# Side-chain swaps in a minibinder against a Neisseria adhesin

Target, the Neisseria adhesin: MKKWCLLVTAALMAITGGTVQAAGSNPTVSKKTVTYSCQQGRTLKVTYGFNKQGLPTYAAASLNGRKRVLPINLARSDIAGTMFGKENGYVVSTGYLDSKNYRTSSAMVTSPNNQILYKGCETRR

Starting binder, 86 residues: SLLEEVQRIANKMMSQAQELVEEAKRRGKLTFADIREIMRKMSDRLNKELRKFKRRFGADPEFVMEIYNMIMREIHRYMLEEKEAQ

Backbone model:
Amino acid sequence: MKKWCLLVTAALMAITGGTVQAAGSNPTVSKKTVTYSCQQGRTLKVTYGFNKQGLPTYAAASLNGRKRVLPINLARSDIAGTMFGKENGYVVSTGYLDSKNYRTSSAMVTSPNNQILYKGCETRR
Amino acid sequence: SLLEEVQRIANKMMSQAQELVEEAKRRGKLTFADIREIMRKMSDRLNKELRKFKRRFGADPEFVMEIYNMIMREIHRYMLEEKEAQ
């Protein structure tokens, strides 16, 4: 069991919190802004919303000259990785993320055409 | 080799997660709150290991993120199984 090849693991487990609709999810009660240093000397600022359970609800960033607010995509998120935004839109991808740990996760941003806009994004720590 | 280093990191992280789970069980039943706390700690530790890995092998950040996700999902699955079994 522990000796399984990591590449073939397919178990997807429910994360805490209920099933969510776009407008029916637990509301945001706090927000935190993170500044990332990314590859090629680029800087990215992301504001994350969190509900009262400390779970993420949205990511907001200035992408291609416009502020974009990207709701969490629960169908494509799990406890190991969080995705914000719709398929074929802008997507912010992070690792594990909650209201206590938002400064330690990496981030990556993709465009609607699946081009990577920001990669290797890490906090200054 | 690169693959050997990935396996070594994965084994180290799983071993540390097992220690944290055992510590939590000494305090009582393993709860979902315990699992979330352990996942937070493991994320911090894994990111530190993967920064070293990235520097040593010059690995593409996208690949490093895939390694991160695979290892974290394995740890989470292990903890859910432990919770189910108690």

The binder's second and third helices rest on a site made mostly of target loops. It includes nonpolar side chains (Ile79, Ala80, Tyr96) and charged ones (Asp78, Asp98, Lys119, Glu122). All structures and outcomes here come from computation, and none from a binding experiment. Every swap is made in the binder and judged against the best design so far.

## Helices 2 and 3

What do Pro61Val and Met72Leu together do to the interaction?

Prediction: They loosen it greatly. Pro61 starts out against the target's Gln39 and Gly120, and Met72 against its Ala80. The variant has no reliable placement, so neither swap can be singled out.

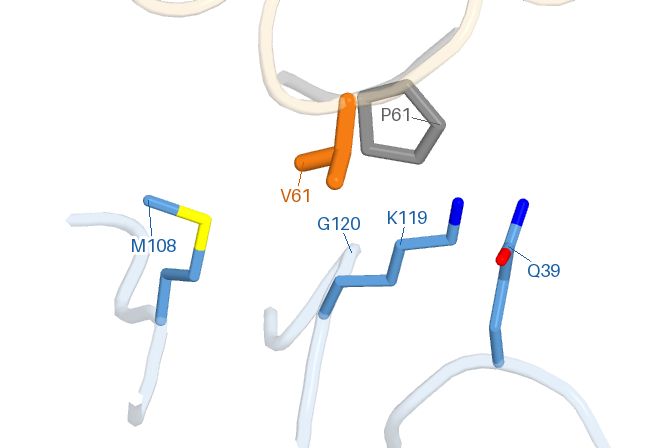
Pro61Val overlaid on the earlier pose near Gln39, Lys119 and Gly120, with the old side chain gray, the new one orange and target residues blue. Throughout, dashed lines are the polar contacts of just the one model drawn; the text counts only contacts that most of the models share.

Does Asn47His make the binder stickier?

Prediction: No, much less sticky. Asn47 hydrogen-bonds to the backbone of target Thr104. A bulkier ring may not reproduce that bond, though the variant's position is too uncertain to tell.

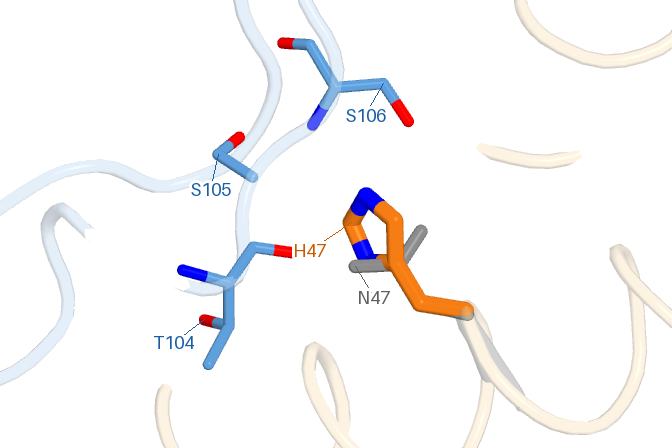
Asn47His overlaid on the earlier pose near target Thr104, Ser105 and Ser106.

How do Glu74Leu and Arg77Thr affect recognition of the target?

Prediction: Recognition suffers badly, and no convincing complex forms. Glu74 has no steady contact and Arg77 only grazes target Ala11, so the contacts do not explain this.

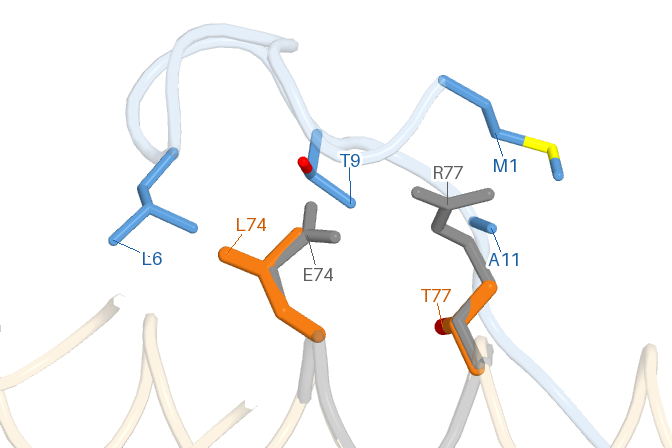
Glu74Leu and Arg77Thr overlaid on the earlier pose near target Leu6, Thr9 and Ala11.

Is pairing Glu62Gln with Tyr68Leu deleterious to binding?

Prediction: Yes, severely, leaving no dependable pose. Glu62 lies against target Met108, while Tyr68 covers target Gly95 and hydrogen-bonds to the backbone of target Tyr96. Leucine cannot make that side-chain bond, but either swap could be responsible.

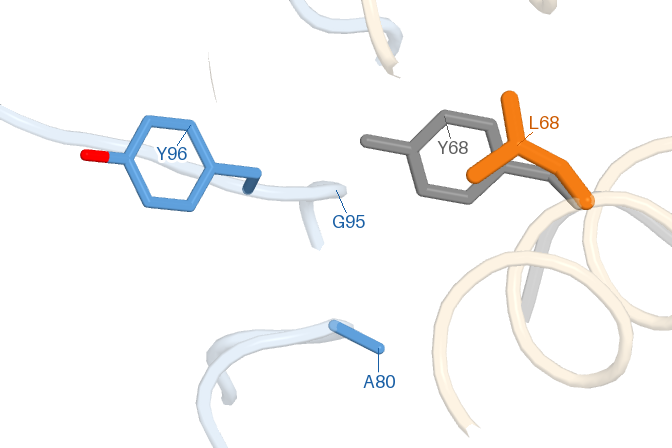
Tyr68Leu overlaid on the earlier pose near target Ala80, Gly95 and Tyr96.

## Helix 3 and the periphery

What happens to the interaction with Ala24Thr and Met70Tyr?

Prediction: It tightens, and both swaps are carried forward. Position 24 has no steady contact before or after. Met70 has none either, but Tyr70 reaches target Leu12, outside the main site. Meanwhile, binder Arg36 loses its hydrogen bond to target Tyr96, and binder Met65 leaves target Ala107. The new nonpolar contact may help, although neither swap is tested alone.

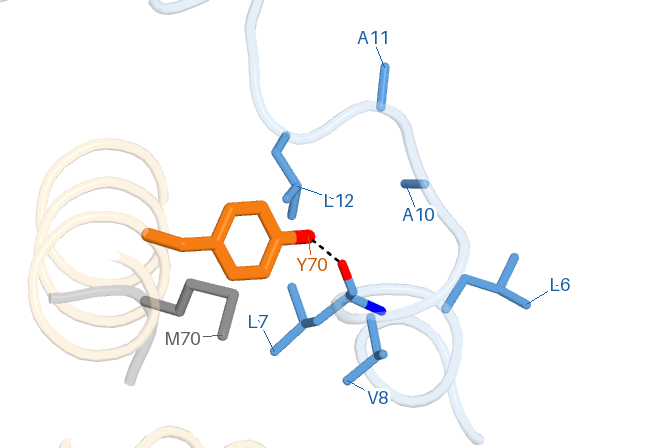
Met70Tyr near target Val8, Ala11 and Leu12.

Is the binder stickier with Pro61Val and Glu74Asp?

Prediction: No, far less sticky, with no trustworthy placement. Pro61 nestles against target Gln39, Lys119 and Gly120, whereas Glu74 has no regular partner. Both pairs containing Val61 fare poorly, suggesting that proline's compact ring suits the start of helix 3, though each pair includes a second swap.

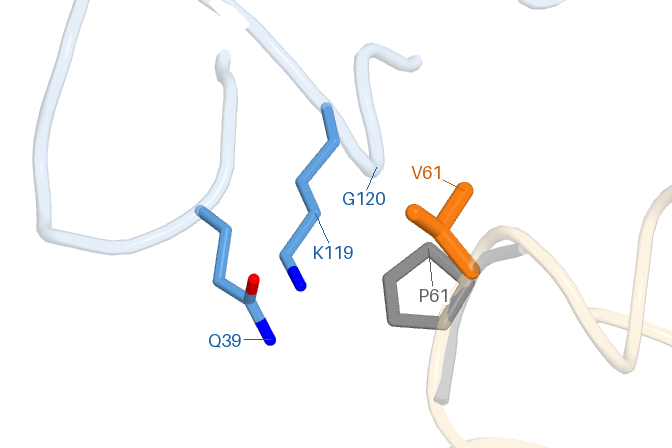
Pro61Val overlaid on the earlier pose near target Gln39, Lys119 and Gly120.

## Helix 2 and its neighbours

What effect do Arg36Ile and His76Tyr have on recognition?

Prediction: Recognition falls sharply. Arg36 stretches along target Leu55 and Tyr96, and His76 rests on target Ile79. A shorter side chain at 36 or a larger ring at 76 might spoil the fit, but the variant docks too uncertainly to show which.

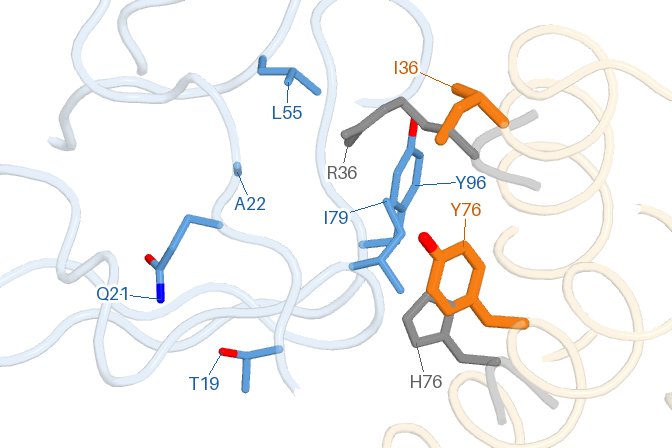
Arg36Ile and His76Tyr near target Leu55, Ile79 and Tyr96.

Is Asn47His deleterious now that the binder carries Thr24 and Tyr70?

Prediction: Yes, strongly. Asn47 still bonds to the backbone of target Thr104 in this background, and replacing it again leaves the binder without a credible pose.

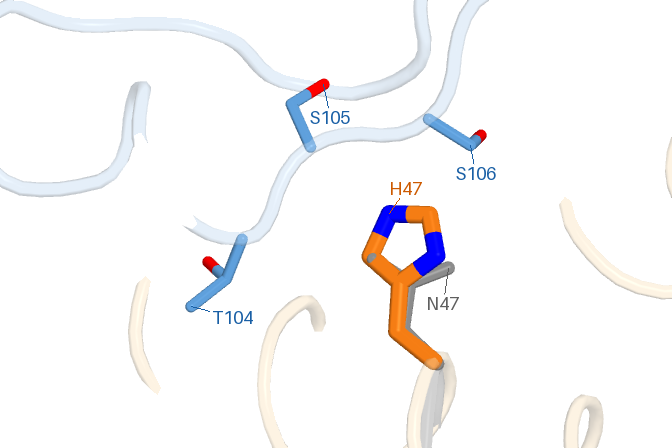
Asn47His overlaid on the earlier pose beside target Thr104, Ser105 and Ser106.

What does Lys54Asp do to the interaction?

Prediction: It loosens it greatly, and no settled complex emerges. Lys54 forms a salt bridge with target Glu122. Aspartate is shorter and negative, so it probably replaces attraction with repulsion.

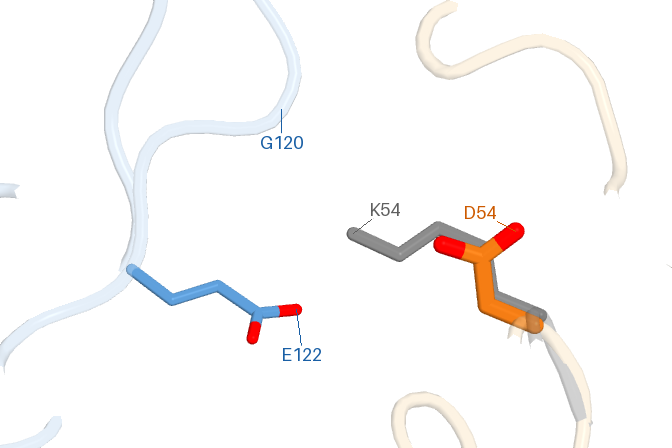
Lys54Asp overlaid on the earlier pose near target Gly120 and Glu122.

## Around the target's Ala80, Thr104 and Glu122

Does Asn69Lys make the binder stickier?

Prediction: Yes, much stickier, and Lys69 is carried forward. Asn69 only brushes target Ala80, whereas lysine packs against it, and the binder shifts position. Lysine's long hydrocarbon stem plausibly suits this small nonpolar partner, though the shift may also contribute.

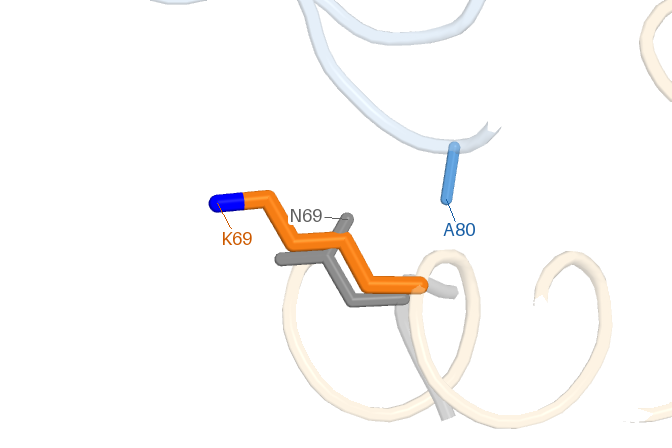
Asn69Lys beside target Ala80.

How well is the target recognised with Ser15Asp and Asn47His?

Prediction: Essentially as well as before, so neither swap is kept. Position 15 has no steady contact either way. His47 gives up the bond to target Thr104 and leans on target Ser105. That bond is therefore not always needed in the models. Lys69 may provide enough support to tolerate histidine, but a role for Asp15 cannot be excluded.

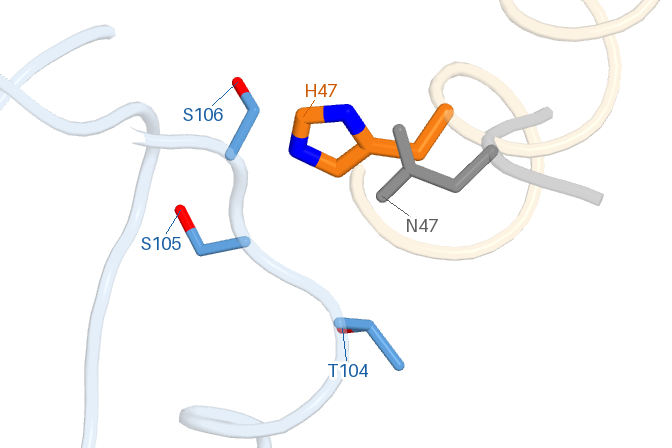
Asn47His beside target Thr104, Ser105 and Ser106.

Is Arg51Tyr deleterious to binding?

Prediction: Yes, severely. Arg51 both lies against target Glu122 and forms a salt bridge with it. Tyrosine offers no positive charge, which may be why the variant finds no reliable position.

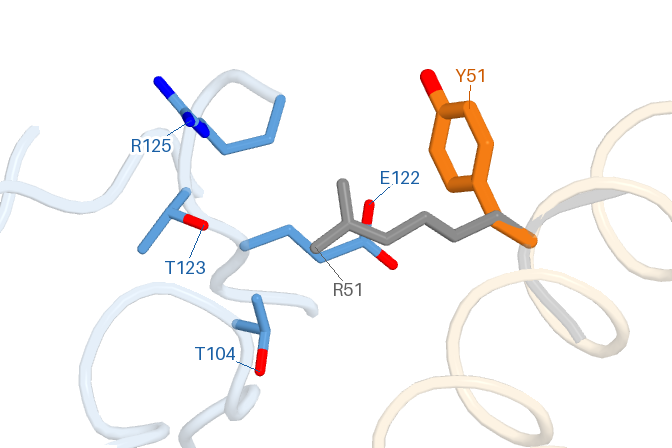
Arg51Tyr overlaid on the earlier pose near target Glu122, Thr123 and Arg125.

## Helix 1

What does Val6Ile do to the interaction?

Prediction: Nothing notable; the interaction holds, and the swap is not kept. Val6 has no steady contact, while the slightly larger isoleucine meets target Val8. This extra contact outside the main site seems to add little.

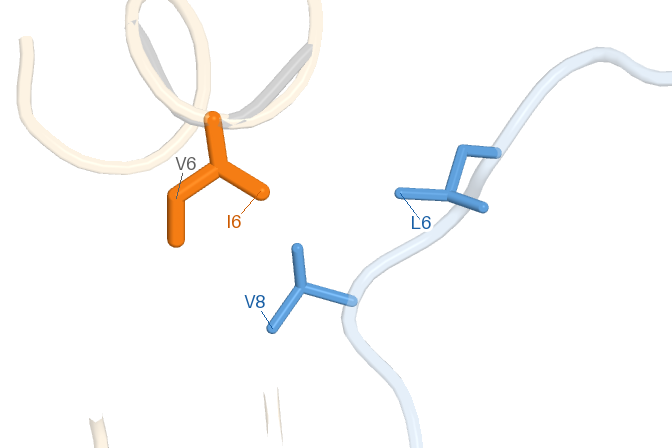
Val6Ile near target Leu6 and Val8, with the old binder overlaid on the new pose.

## Around the target's Tyr96 and Glu122

Do Met39Ala and Tyr68Glu make the binder stickier?

Prediction: No, much less sticky. Like methionine, Ala39 touches target Ile79. Glu68, however, only skims target Gly95 and Ser106, losing tyrosine's packing and its bond to the target Tyr96 backbone. Binder Arg40 loses its salt bridge to target Asp98, and binder Asn47 its bond to target Thr104. Binder Met65 gains contacts with target Ala107 and Met108, apparently without compensating. Together with the Leu68 variant, this suggests that tyrosine's ring and hydroxyl matter, although neither trial isolates position 68.

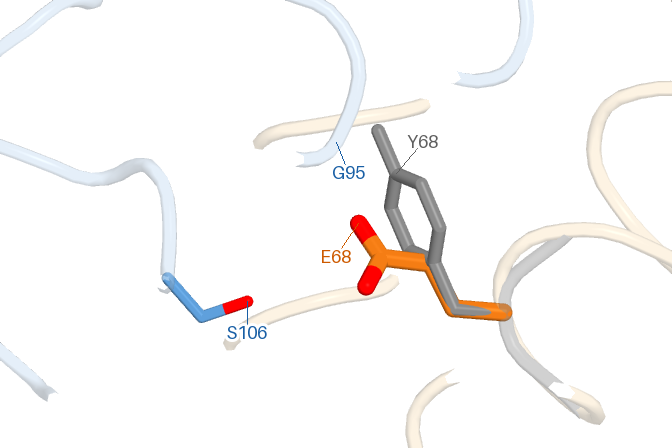
Tyr68Glu near target Gly95 and Ser106, with the old binder overlaid on the new pose.

How does Arg36Ala affect recognition?

Prediction: Recognition suffers greatly. In the best design so far, Arg36 hydrogen-bonds to the backbone of target Gln53 and lies across target Leu55 and Tyr96. Alanine keeps only a glancing contact with that tyrosine, and the pose moves. Arginine's reach and polar tip both seem useful here.

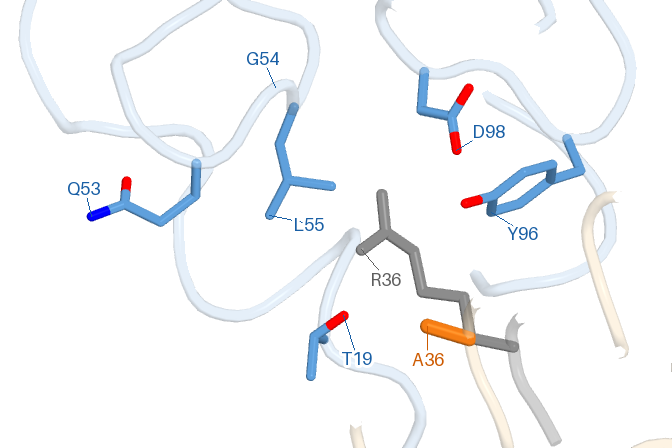
Arg36Ala near target Gln53, Leu55, Tyr96 and Asp98.

Is combining Arg36Tyr with Arg51His deleterious to binding?

Prediction: Yes, strongly. The binder shifts, and Tyr36 meets target Ile79 in place of arginine's three partners. His51 hydrogen-bonds to target Glu122, but the salt bridge is gone. Either loss could matter, in keeping with the earlier single swaps at both positions.

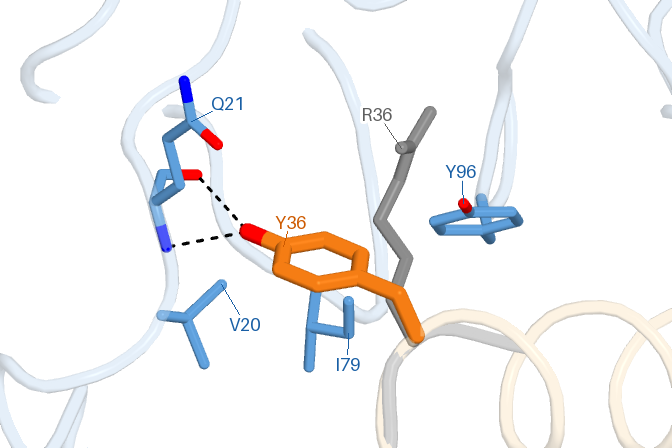
Arg36Tyr near target Ile79 and Tyr96, with the old binder overlaid on the new pose.

What do Phe32Glu and Lys54Arg do to the interaction?

Prediction: It holds about steady, and neither swap is kept. Position 32 has no lasting contact before or after. Arg54 preserves the salt bridge to target Glu122, although the pose shifts and binder Arg36 leaves target Leu55. Set beside Lys54Asp, this suggests that positive charge matters more than which basic residue supplies it.

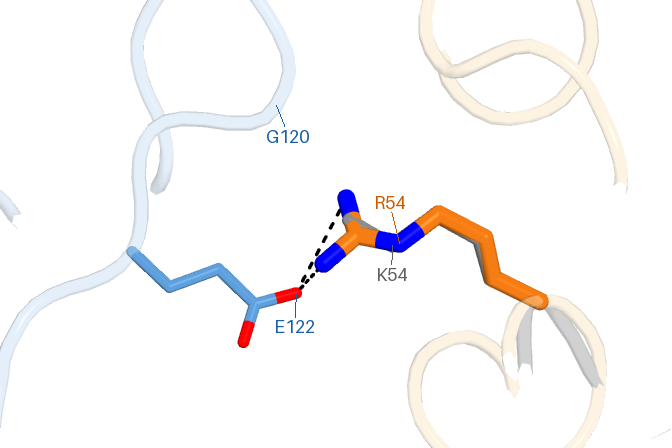
Lys54Arg near target Gly120 and Glu122, with the old binder overlaid on the new pose.

## The whole interface

The best design overall carries Ala24Thr, Asn69Lys and Met70Tyr. It has a confidently modelled interface and is predicted to bind far better than the start.

Final binder: SLLEEVQRIANKMMSQAQELVEETKRRGKLTFADIREIMRKMSDRLNKELRKFKRRFGADPEFVMEIYKYIMREIHRYMLEEKEAQ

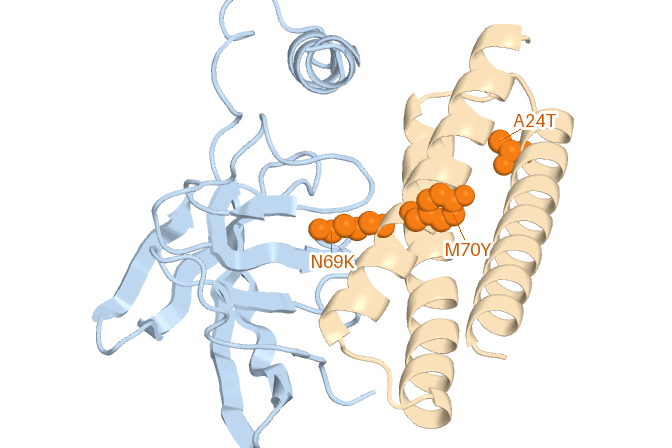
The final complex, with the target pale blue, the binder pale orange and the side chains that differ from the start as orange spheres.

On helix 2, the predictions favor arginine at 36, spanning target Gln53, Leu55 and Tyr96, and positive side chains at 51 and 54, facing target Glu122. Asparagine is the safer choice at 47, since histidine is tolerated in only one setting.

On helix 3, they favor lysine at 69 against target Ala80. Evidence from paired swaps also supports Pro61 beside target Gly120 and Tyr68 over target Gly95. Thr24 and Tyr70 help as a pair, though neither makes a steady contact in the final model. Binder Arg40, Asp60 and Arg73 form salt bridges with target Asp98, Lys119 and Asp78, respectively, but no trial swaps them.

The predictions argue against shortening Arg36, neutralising position 51 or making position 54 acidic. They also counsel care at positions with little visible contact, since changing 74 and 77 together is predicted to be very costly.